The target is a CoA-binding protein from Myxococcia, possibly a single domain of it.

Target sequence: MGLKEEFVAEKSLAIVGVSRTRGFGNLALKELRAKGYEVFPVNAKAETVEGERCFKSLDELPKTVGGVITVVPPAQTEKVVEDCVRLGIKRVWMQQGSESPGAIKLCEEKGIPAVHGACVMMYAQPAGFHKFHAFVWKLLGKL

Starting minibinder, 80 residues: SIRRIIRRLMRIAERLMRILLRRLGFRSMEHFLYGDYADEYYDDDDDDDDEGSEETIELEKMIYYLYQIYTILEHILRRL

Structure prediction before any mutation:
């Protein structure tokens, strides 16, 4: 079982990068919840997201959270990973477009299993297009 | 050539993404991808009209699918 499969096996996840109104982070939040995941939205600027409490920081999350998904610009991802290290978060997924070399290196140095360069929705109970897309990426990786 | 075909498909995907982004009121792909985190120098507040309809959600998914197609094509192009 690879890192991607191990990450999506966690039932309680957090997304850092949801918005007060809309965006990919909000779409991912809704889609993962529809698939049965318990997902905690994190945004320092928001009190609520999608009609529910939004957490200001990773510090506020229940200890049961098994993985953190970053959906922030690369410039901010290293800080999120620094917080993950400080708090003992066990798994990180840097969503496509959110990865930074510094954040990746930090995860490697601290021994945090981190996925990067892939979209979490392709691996979290994929159906239809997501199965095809995941299959294509798998073939490209073998090339 | 295969490179030319791939670049053409990428341009089509990019154009379609741009059309959908404008129709849904996203300022850019970055605004769609990162939301509140995209604009550190924000100063406008005219994004208060959010419908959140099922049709809107499906169009957001289309932007996301086109983005995934674009990234696949880019990856293939890099290996050629």
């Amino acid at each position: 079982m690879g890192l991607k499969e191990e990450f999506v096996a966690e039932k309680s996840l957090a997304i850092v990068g949801v918005s007060r109104t809309r965006g990919f982070g909000n779409l991912a939040l809704k889609e993962l919840r529809a698939k049965g995941y318990e997902v905690f939205p994190v945004n320092a600027k928001a009190e609520t997201v999608e009609g529910e409490r939004c957490f200001k920081s990773l510090d506020e999350l229940p200890k049961t959270v098994g993985g953190v998904i970053t959906v922030v610009p690369p410039a901010q991802t290293e800080k999120v990973v620094e917080d993950c290290v400080r708090l003992g978060i066990k798994r990180v997924w840097m969503q496509q477009g959110s990865e930074s070399p510094g954040a990746i290196k930090l995860c490697e140095e601290k021994g945090i299993p981190a996925v990067h360069g892939a979209c979490v929705m392709m691996y979290a109970q994929p159906a239809g297009f997501h199965k095809f897309h995941a299959f294509v990426w798998k073939l490209l990786g073998k090339l | 050539s295969i490179r030319r075909i791939i670049r053409r498909l990428m341009r089509i995907a990019e154009r379609l993404m741009r059309i959908l982004l404008r129709r849904l009121g996203f300022r850019s792909m970055e605004h769609f991808l990162y939301g509140d985190y995209a604009d550190e120098y924000y100063d406008d507040d005219d994004d208060d009209d959010d419908e959140g309809s099922e049709e809107t959600i499906e169009l957001e998914k289309m932007i996301y699918y086109l983005y995934q197609i674009y990234t696949i094509l880019e990856h293939i192009l890099r290996r050629l």

All structures and binding changes here are a model's predictions, not experimental observations.

The first variant is E60Y/K61A, in the binder's third helix. E60 only grazes target R22 and L27, while K61 rests against L27 and forms a salt bridge with target E31. Compared with the starting design, which is the initial baseline, the pair produces much looser predicted binding. The model cannot place the variant with confidence. Alanine gives up the salt bridge and tyrosine adds bulk nearby, but either could be responsible.

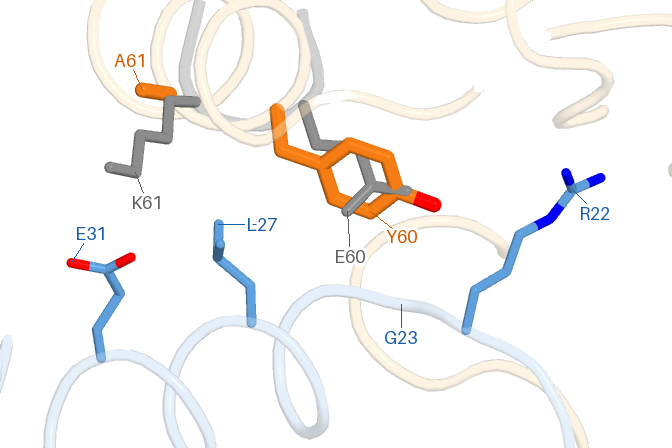
E60Y/K61A laid onto the baseline pose near target R22, L27 and E31, with old side chains gray, new ones orange and target residues blue. The close-ups each come from a single predicted structure, whose polar contacts are dashed; some don't hold up in repeat predictions, and the text doesn't count them.

Y65F/I72N changes two residues farther along that helix. Y65 lies against target F129, and I72 against H133, V136 and W137. Adding the pair should make binding tighter, and it becomes the baseline. F65 now meets H133, N72 hydrogen-bonds to target Q96, and binder Y64 gains hydrogen bonds to Q95 and the Q96 backbone. The helix seems to settle toward these glutamines, where polar groups can find partners.

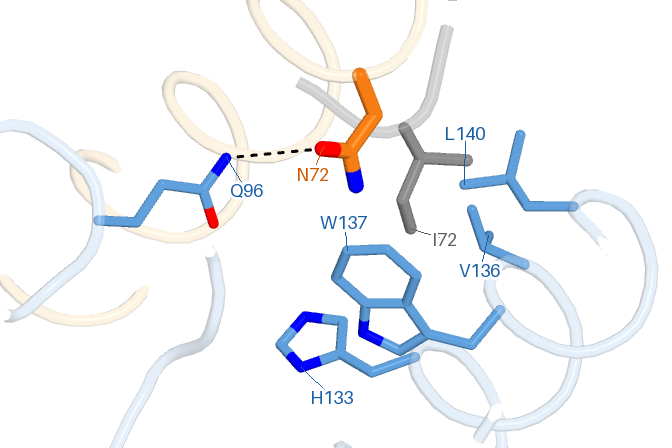
I72N with target Q96, H133, V136 and W137.

A13I/D47L alters the binder's first helix and its long acidic loop, at positions with no steady target contact. The model estimates that binding is essentially unchanged, so the baseline stays. L47 reaches target T21 and R22, and binder E60 pairs with R22, but binder G25 loses its backbone hydrogen bond to that arginine. The gains and the loss may cancel.

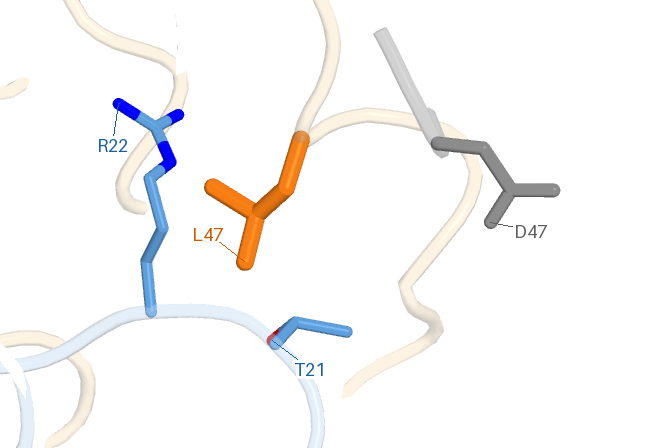
D47L beside target T21 and R22, with the old binder laid onto the new pose.

Y37F/E60D removes a hydroxyl and shortens an acid. Binder loop residue Y37 sits among target G17, N43, V72, P73 and Q76, and E60 brushes L27. Predicted binding worsens sharply, and the pair is dropped. F37 keeps the same neighbors and D60 gains a salt bridge with target R22, while binder G25 and Y64 lose backbone-directed hydrogen bonds. A small shift in seating may be to blame, though the contacts hardly explain so large a loss.

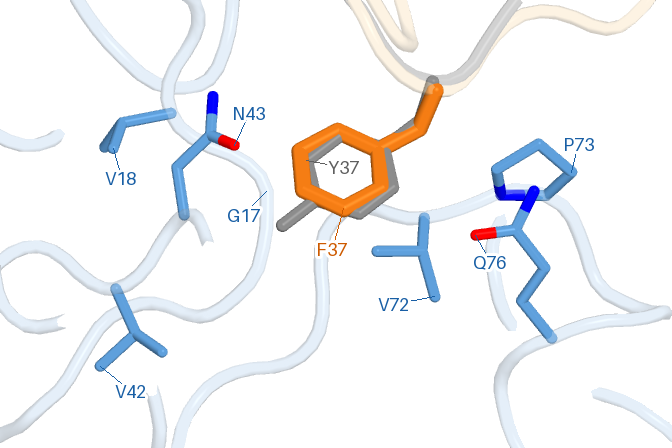
Y37F among target G17, N43, V72, P73 and Q76.

G52D/S53T falls in the loop before the binder's third helix. G52 is in faint contact with target K30, and S53 has no steady partner. The pair is predicted to be neutral for binding and is not kept. D52 forms a salt bridge with K30 but also comes close to target E50, so repulsion may offset the attraction.

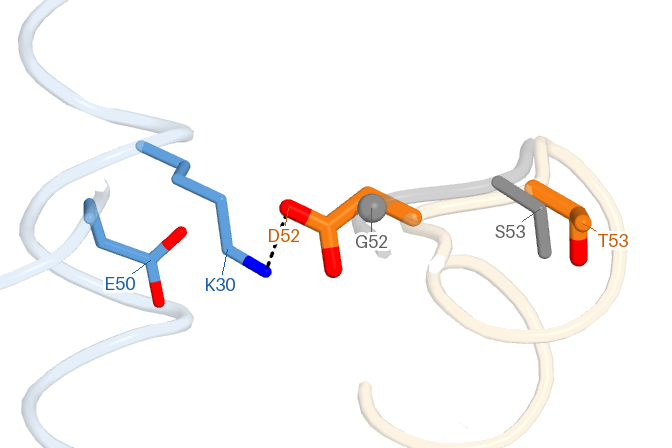
G52D/S53T near target K30 and E50.

In E58D/K61N, binder E58 has no steady contact, and K61 is the residue touching target L27 and E31. Against the baseline, the variant produces equivalent predicted binding and is set aside. N61 stays on L27, reaches target F129 and hydrogen-bonds to E31 and H130. A neutral polar side chain can apparently stand in for the salt bridge.

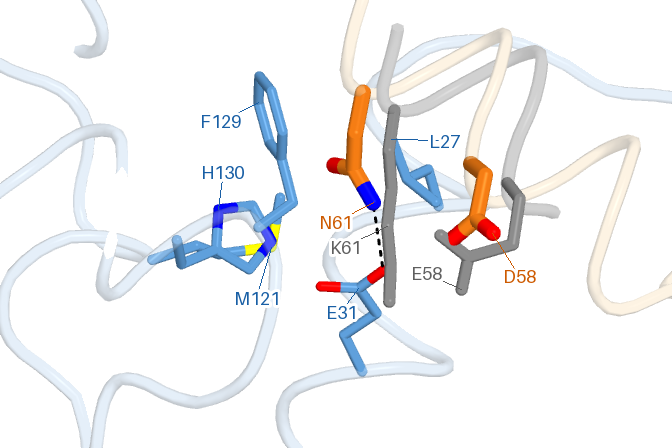
E58D/K61N with target L27, E31, F129 and H130.

L24E/F26L/F32M changes the stretch from the end of the binder's first helix into its second. L24 hydrogen-bonds through its backbone to target R22, F26 covers R22 and G23, and F32 lies against target F24 with a backbone hydrogen bond to it. Adding these changes should make binding far weaker, and the baseline stands. E24 gains a salt bridge with R22, but L26 no longer reaches G23, and M32 contacts G23 in place of the F24 ring. Losing broad aromatic surfaces plausibly costs more than the charge pair returns.

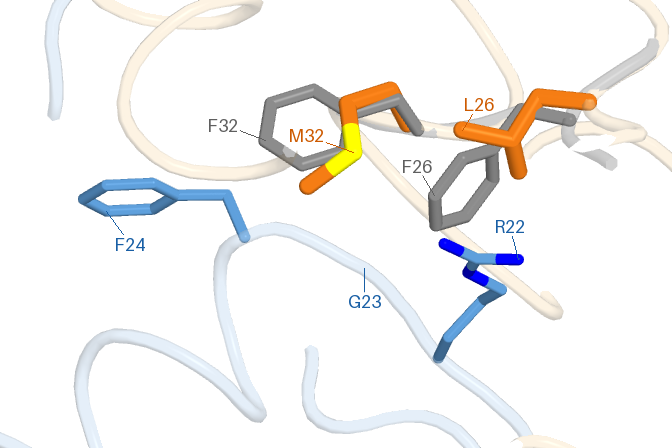
F26L/F32M against target R22, G23 and F24.

F26Y/N72I adds a hydroxyl to the binder ring over target R22 and G23, and reverts the asparagine bonded to target Q96. The model estimates little change in binding, so the baseline keeps F26 and N72. Y26 adds a hydrogen bond to the G23 backbone, while I72 finds no steady contact. Either these effects balance, or the earlier gain owed more to Y65F than to I72N.

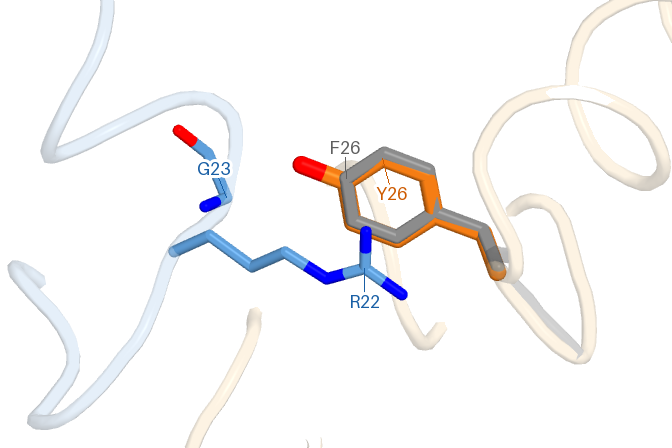
F26Y with target R22 and G23.

F32K/F65Y/Q68Y replaces the binder residues that contact target F24, H133 and Q96, respectively. Predicted binding worsens greatly, and none of the changes is kept. No reliable bound arrangement emerges. Lysine is a poor substitute in a ring-to-ring contact, and tyrosine may crowd position 68, but the causes cannot be separated.

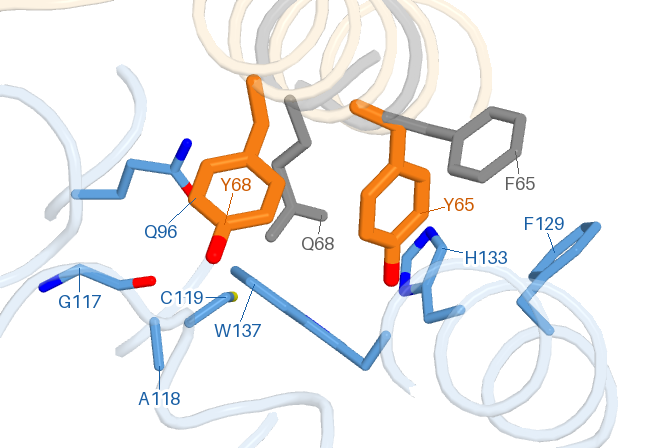
F65Y/Q68Y laid onto the baseline pose near target Q96, F129, H133 and W137.

F26W/D36E enlarges two binder loop residues. F26 covers target R22 and G23, while D36 forms a salt bridge with R20 and hydrogen bonds with S19, N43 and the R20 backbone. The pair is a predicted improvement for binding and becomes the baseline. Both new residues keep the same partners, so the contacts do not explain the gain. The larger ring may cover the target loop better, or the longer acid may reach its partners with less strain.

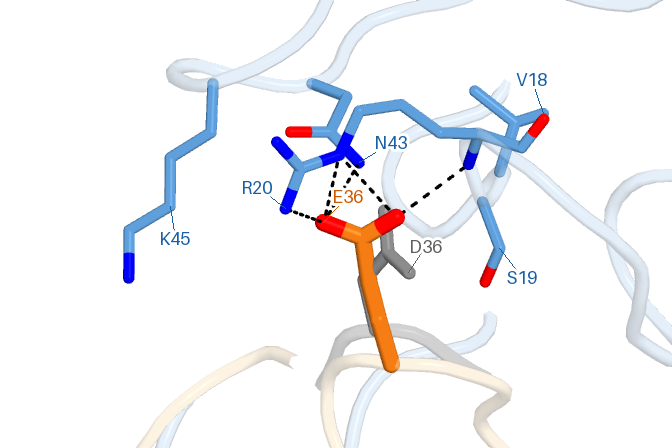
D36E with target S19, R20 and N43.

In A13I/Y64A/H75R, binder A13 and H75 have no steady contact, whereas Y64 touches target F24 and C119 and hydrogen-bonds to Q95 and the Q96 backbone. The variant produces tighter predicted binding than the baseline, and all three changes carry forward. A64 retains only F24, and R75 skims target Q96 and G117. Binder Q68 gains a hydrogen bond to the C119 backbone and T71 settles against Q96, though N72 loses its bond there. Removing the bulky tyrosine may let the helix sit closer, but that change is not tested alone.

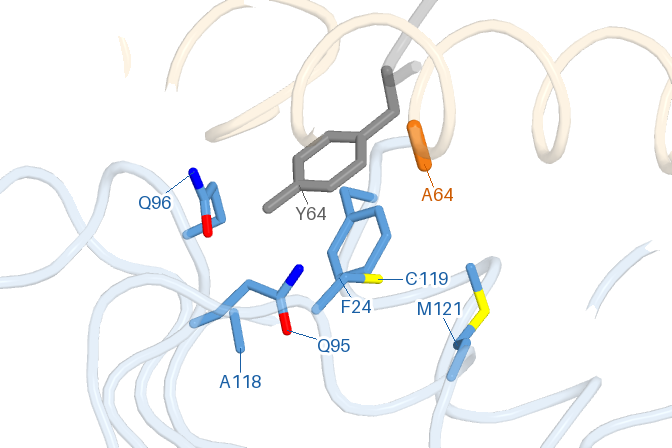
Y64A with target F24, Q95, Q96 and C119.

Y37D/G52D adds two acids to the binder's long loop. Y37 lies against target G17, N43, V72 and P73, and G52 grazes K30. Adding the pair should make binding weaker, so it is dropped. D37 leaves that patch to hydrogen-bond with target S19, and binder E36 shifts from R20 toward R22. D52 again sits between K30 and E50. Since G52D was tolerated in an earlier variant, losing the ring is the likelier cause.

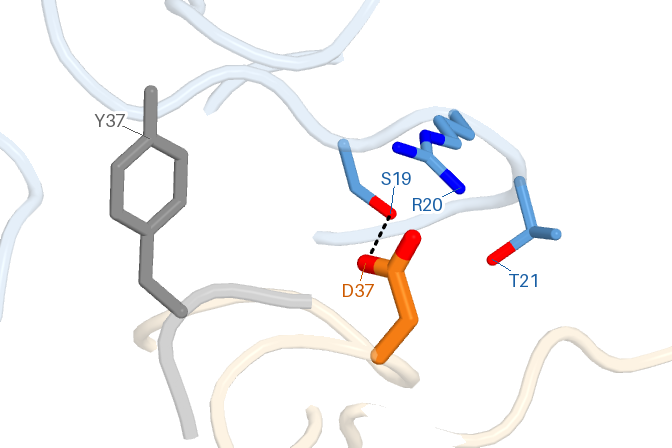
Y37D near target S19, R20 and T21, with the old binder laid onto the new pose.

F32Y/Y34L alters the binder's second helix. F32 rests on target F24, and Y34 lies across V72, P73 and G97, hydrogen-bonding to the G97 backbone. The model estimates greatly diminished binding, and the baseline is unchanged. The variant's placement is uncertain. Leucine lacks the reach and hydroxyl of Y34, and a new hydroxyl at position 32 may not suit its nonpolar partner.

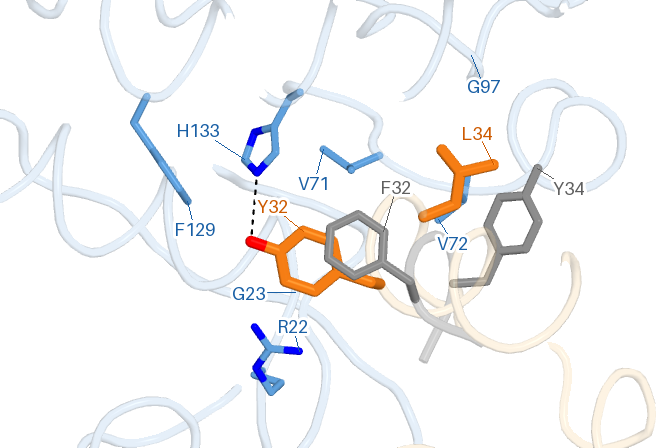
F32Y/Y34L with target R22, G23, V72 and G97.

E40T/D45L/Q68A combines two loop changes with one in the third helix. Binder E40 brushes target K45 and D45 has no steady partner. Q68 fits among target Q96, A118, C119 and W137 and bonds to the C119 backbone. Predicted binding holds, and the variant is not adopted. T40 makes no steady contact, L45 grazes target T21, and A68 has only a backbone hydrogen bond to Q96. Despite its many neighbors, the Q68 side chain appears dispensable.

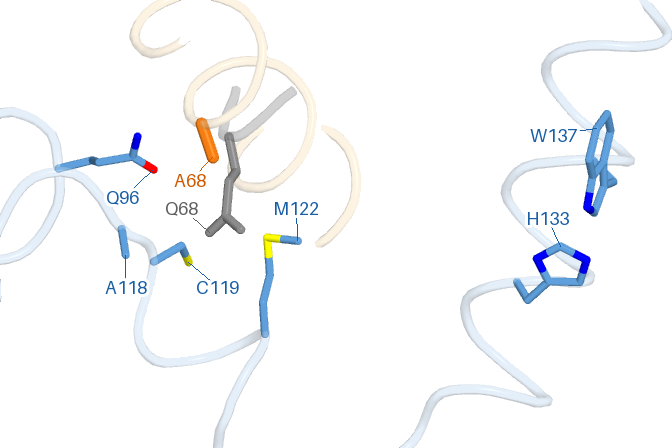
Q68A with target Q96, A118, C119 and W137.

E36A/I57L replaces the binder acid that engages target S19, R20 and N43, along with a helix residue in light contact with L27 and E31. The pair is a predicted setback for binding and is discarded. A36 only skims the target loop, and binder Y34 loses its hold on G97. L57 settles on L27 and binder E40 pairs with R20, but these evidently do not compensate. The acid at position 36 probably helps seat the neighboring helix.

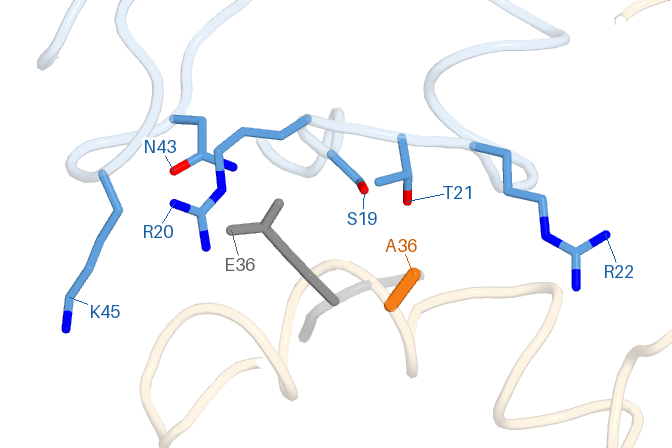
E36A near target S19, R20, R22 and N43.

Y34W/E60Y/Q68N changes binder Y34 at target V72, P73 and G97, E60 at L27, and Q68 in the site around C119. Compared with the baseline, it produces far looser predicted binding and is not kept. W34 spreads to target V71 and S98 but lacks the hydrogen bond to G97. Y60 bonds to R22 while binder K61 leaves L27, and N68 bonds to Q96 instead of C119. Since position 68 tolerated alanine, the changes at 34 and 60 are the stronger suspects.

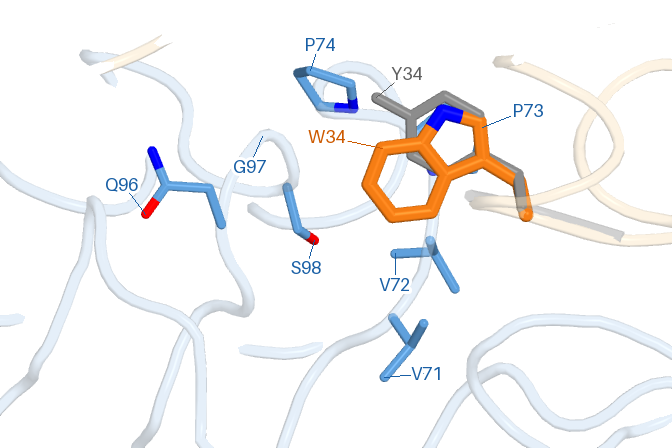
Y34W with target V71, V72, P73, G97 and S98.

In L24F/E60P, binder L24 contacts target R22 through its backbone, and E60 leans on L27. Adding the pair should make binding much weaker, so the baseline stays. Both contacts survive, but binder E36 eases off target R20 and I76 leaves L143. Proline cannot donate a helical backbone hydrogen bond and may distort the third helix, although L24F could also contribute.

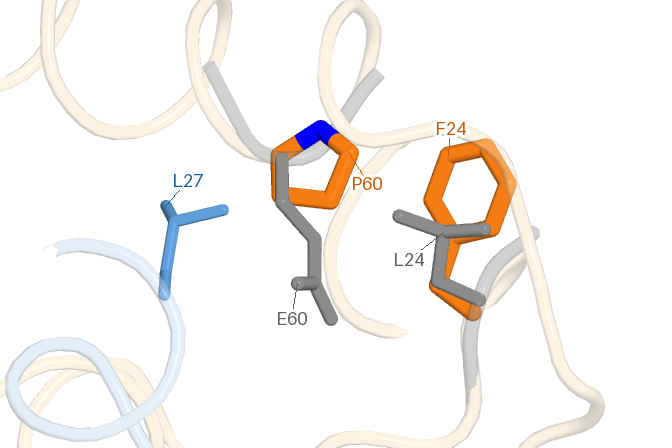
L24F/E60P, with target L27 shown.

G25A/L33R/D46L affects two binder loops and the second helix. G25 makes a backbone hydrogen bond to target R22, L33 lightly touches F24, V71 and Q96, and D46 has no steady contact. The model estimates diminished binding, and the changes are dropped. The binder docks differently, with A25 against F24, R33 grazing Q76 and L46 still unengaged. The turn may need glycine's flexibility, or arginine may not fit where the leucine sat.

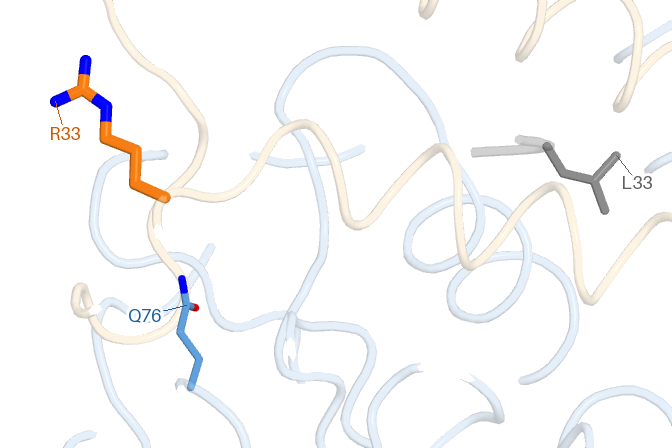
L33R near target Q76, with the old binder laid onto the new pose.

I57E/K61H/Y67W lies within the binder's third helix. I57 brushes target L27 and E31, K61 touches both and pairs with E31, and Y67 rests on Q96 and G97. Predicted binding worsens, and the baseline stays. E57 gains a salt bridge with target K30, but H61 contacts L27 and F132 without engaging E31, as lysine and asparagine did. W67 keeps only a slight contact with Q96, and binder Q68 loses its bond to C119. The larger ring may be unseating the helix.

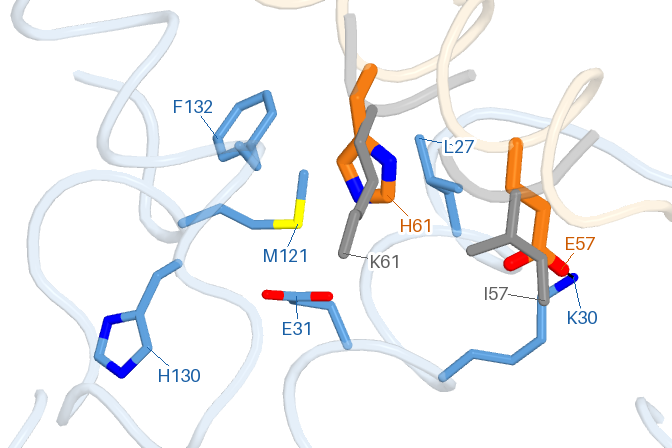
I57E/K61H with target L27, K30, E31 and F132.

The best design overall carries A13I/F26W/D36E/Y64A/Y65F/I72N/H75R. It is predicted to bind far better than the starting design, and its interface is modelled with confidence.

Final sequence: SIRRIIRRLMRIIERLMRILLRRLGWRSMEHFLYGEYADEYYDDDDDDDDEGSEETIELEKMIAFLYQIYTNLERILRRL

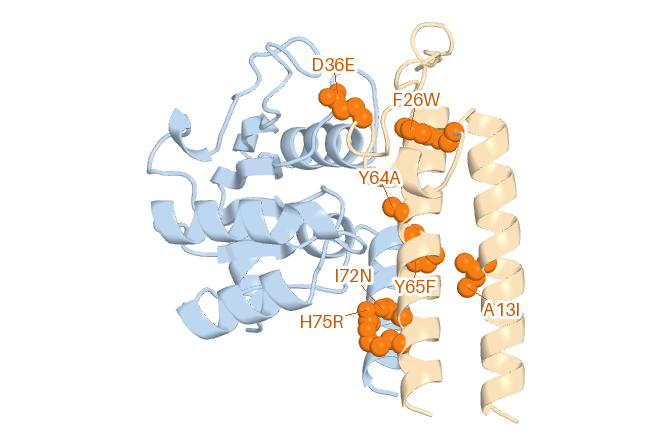
The final complex, with the target pale blue, the binder pale orange and side chains that differ from the start as orange spheres.

The predictions favor a binder that grips the target's S19 to F24 loop and the nearby V72, P73 and G97 surface. That means an aromatic residue at binder position 26 over R22 and G23, tryptophan in the best design, with phenylalanine at 32 against F24 and an acid at 36 for R20. Tyrosines are favored at 34 and 37, the first supplying a hydrogen bond to the G97 backbone. L24 and G25 are best left in place, with their backbones bonded to R22.

Along the binder's third helix, the predictions favor glutamate at 60 beside target L27 and a polar partner for E31 at 61, either lysine or asparagine. The best design also has a small residue at 64, phenylalanine at 65 against M122 and H133, and tyrosine at 67 over Q96 and G97. Position 68 accepts glutamine or alanine.

Every variant that alters binder position 24, 32, 34, 37 or 60 is predicted to bind less well, though always alongside other changes. The predictions also argue against proline within the third helix, and against giving up aromatic contacts for extra salt bridges to target R22 or K30, which never accompany a gain in modelled binding.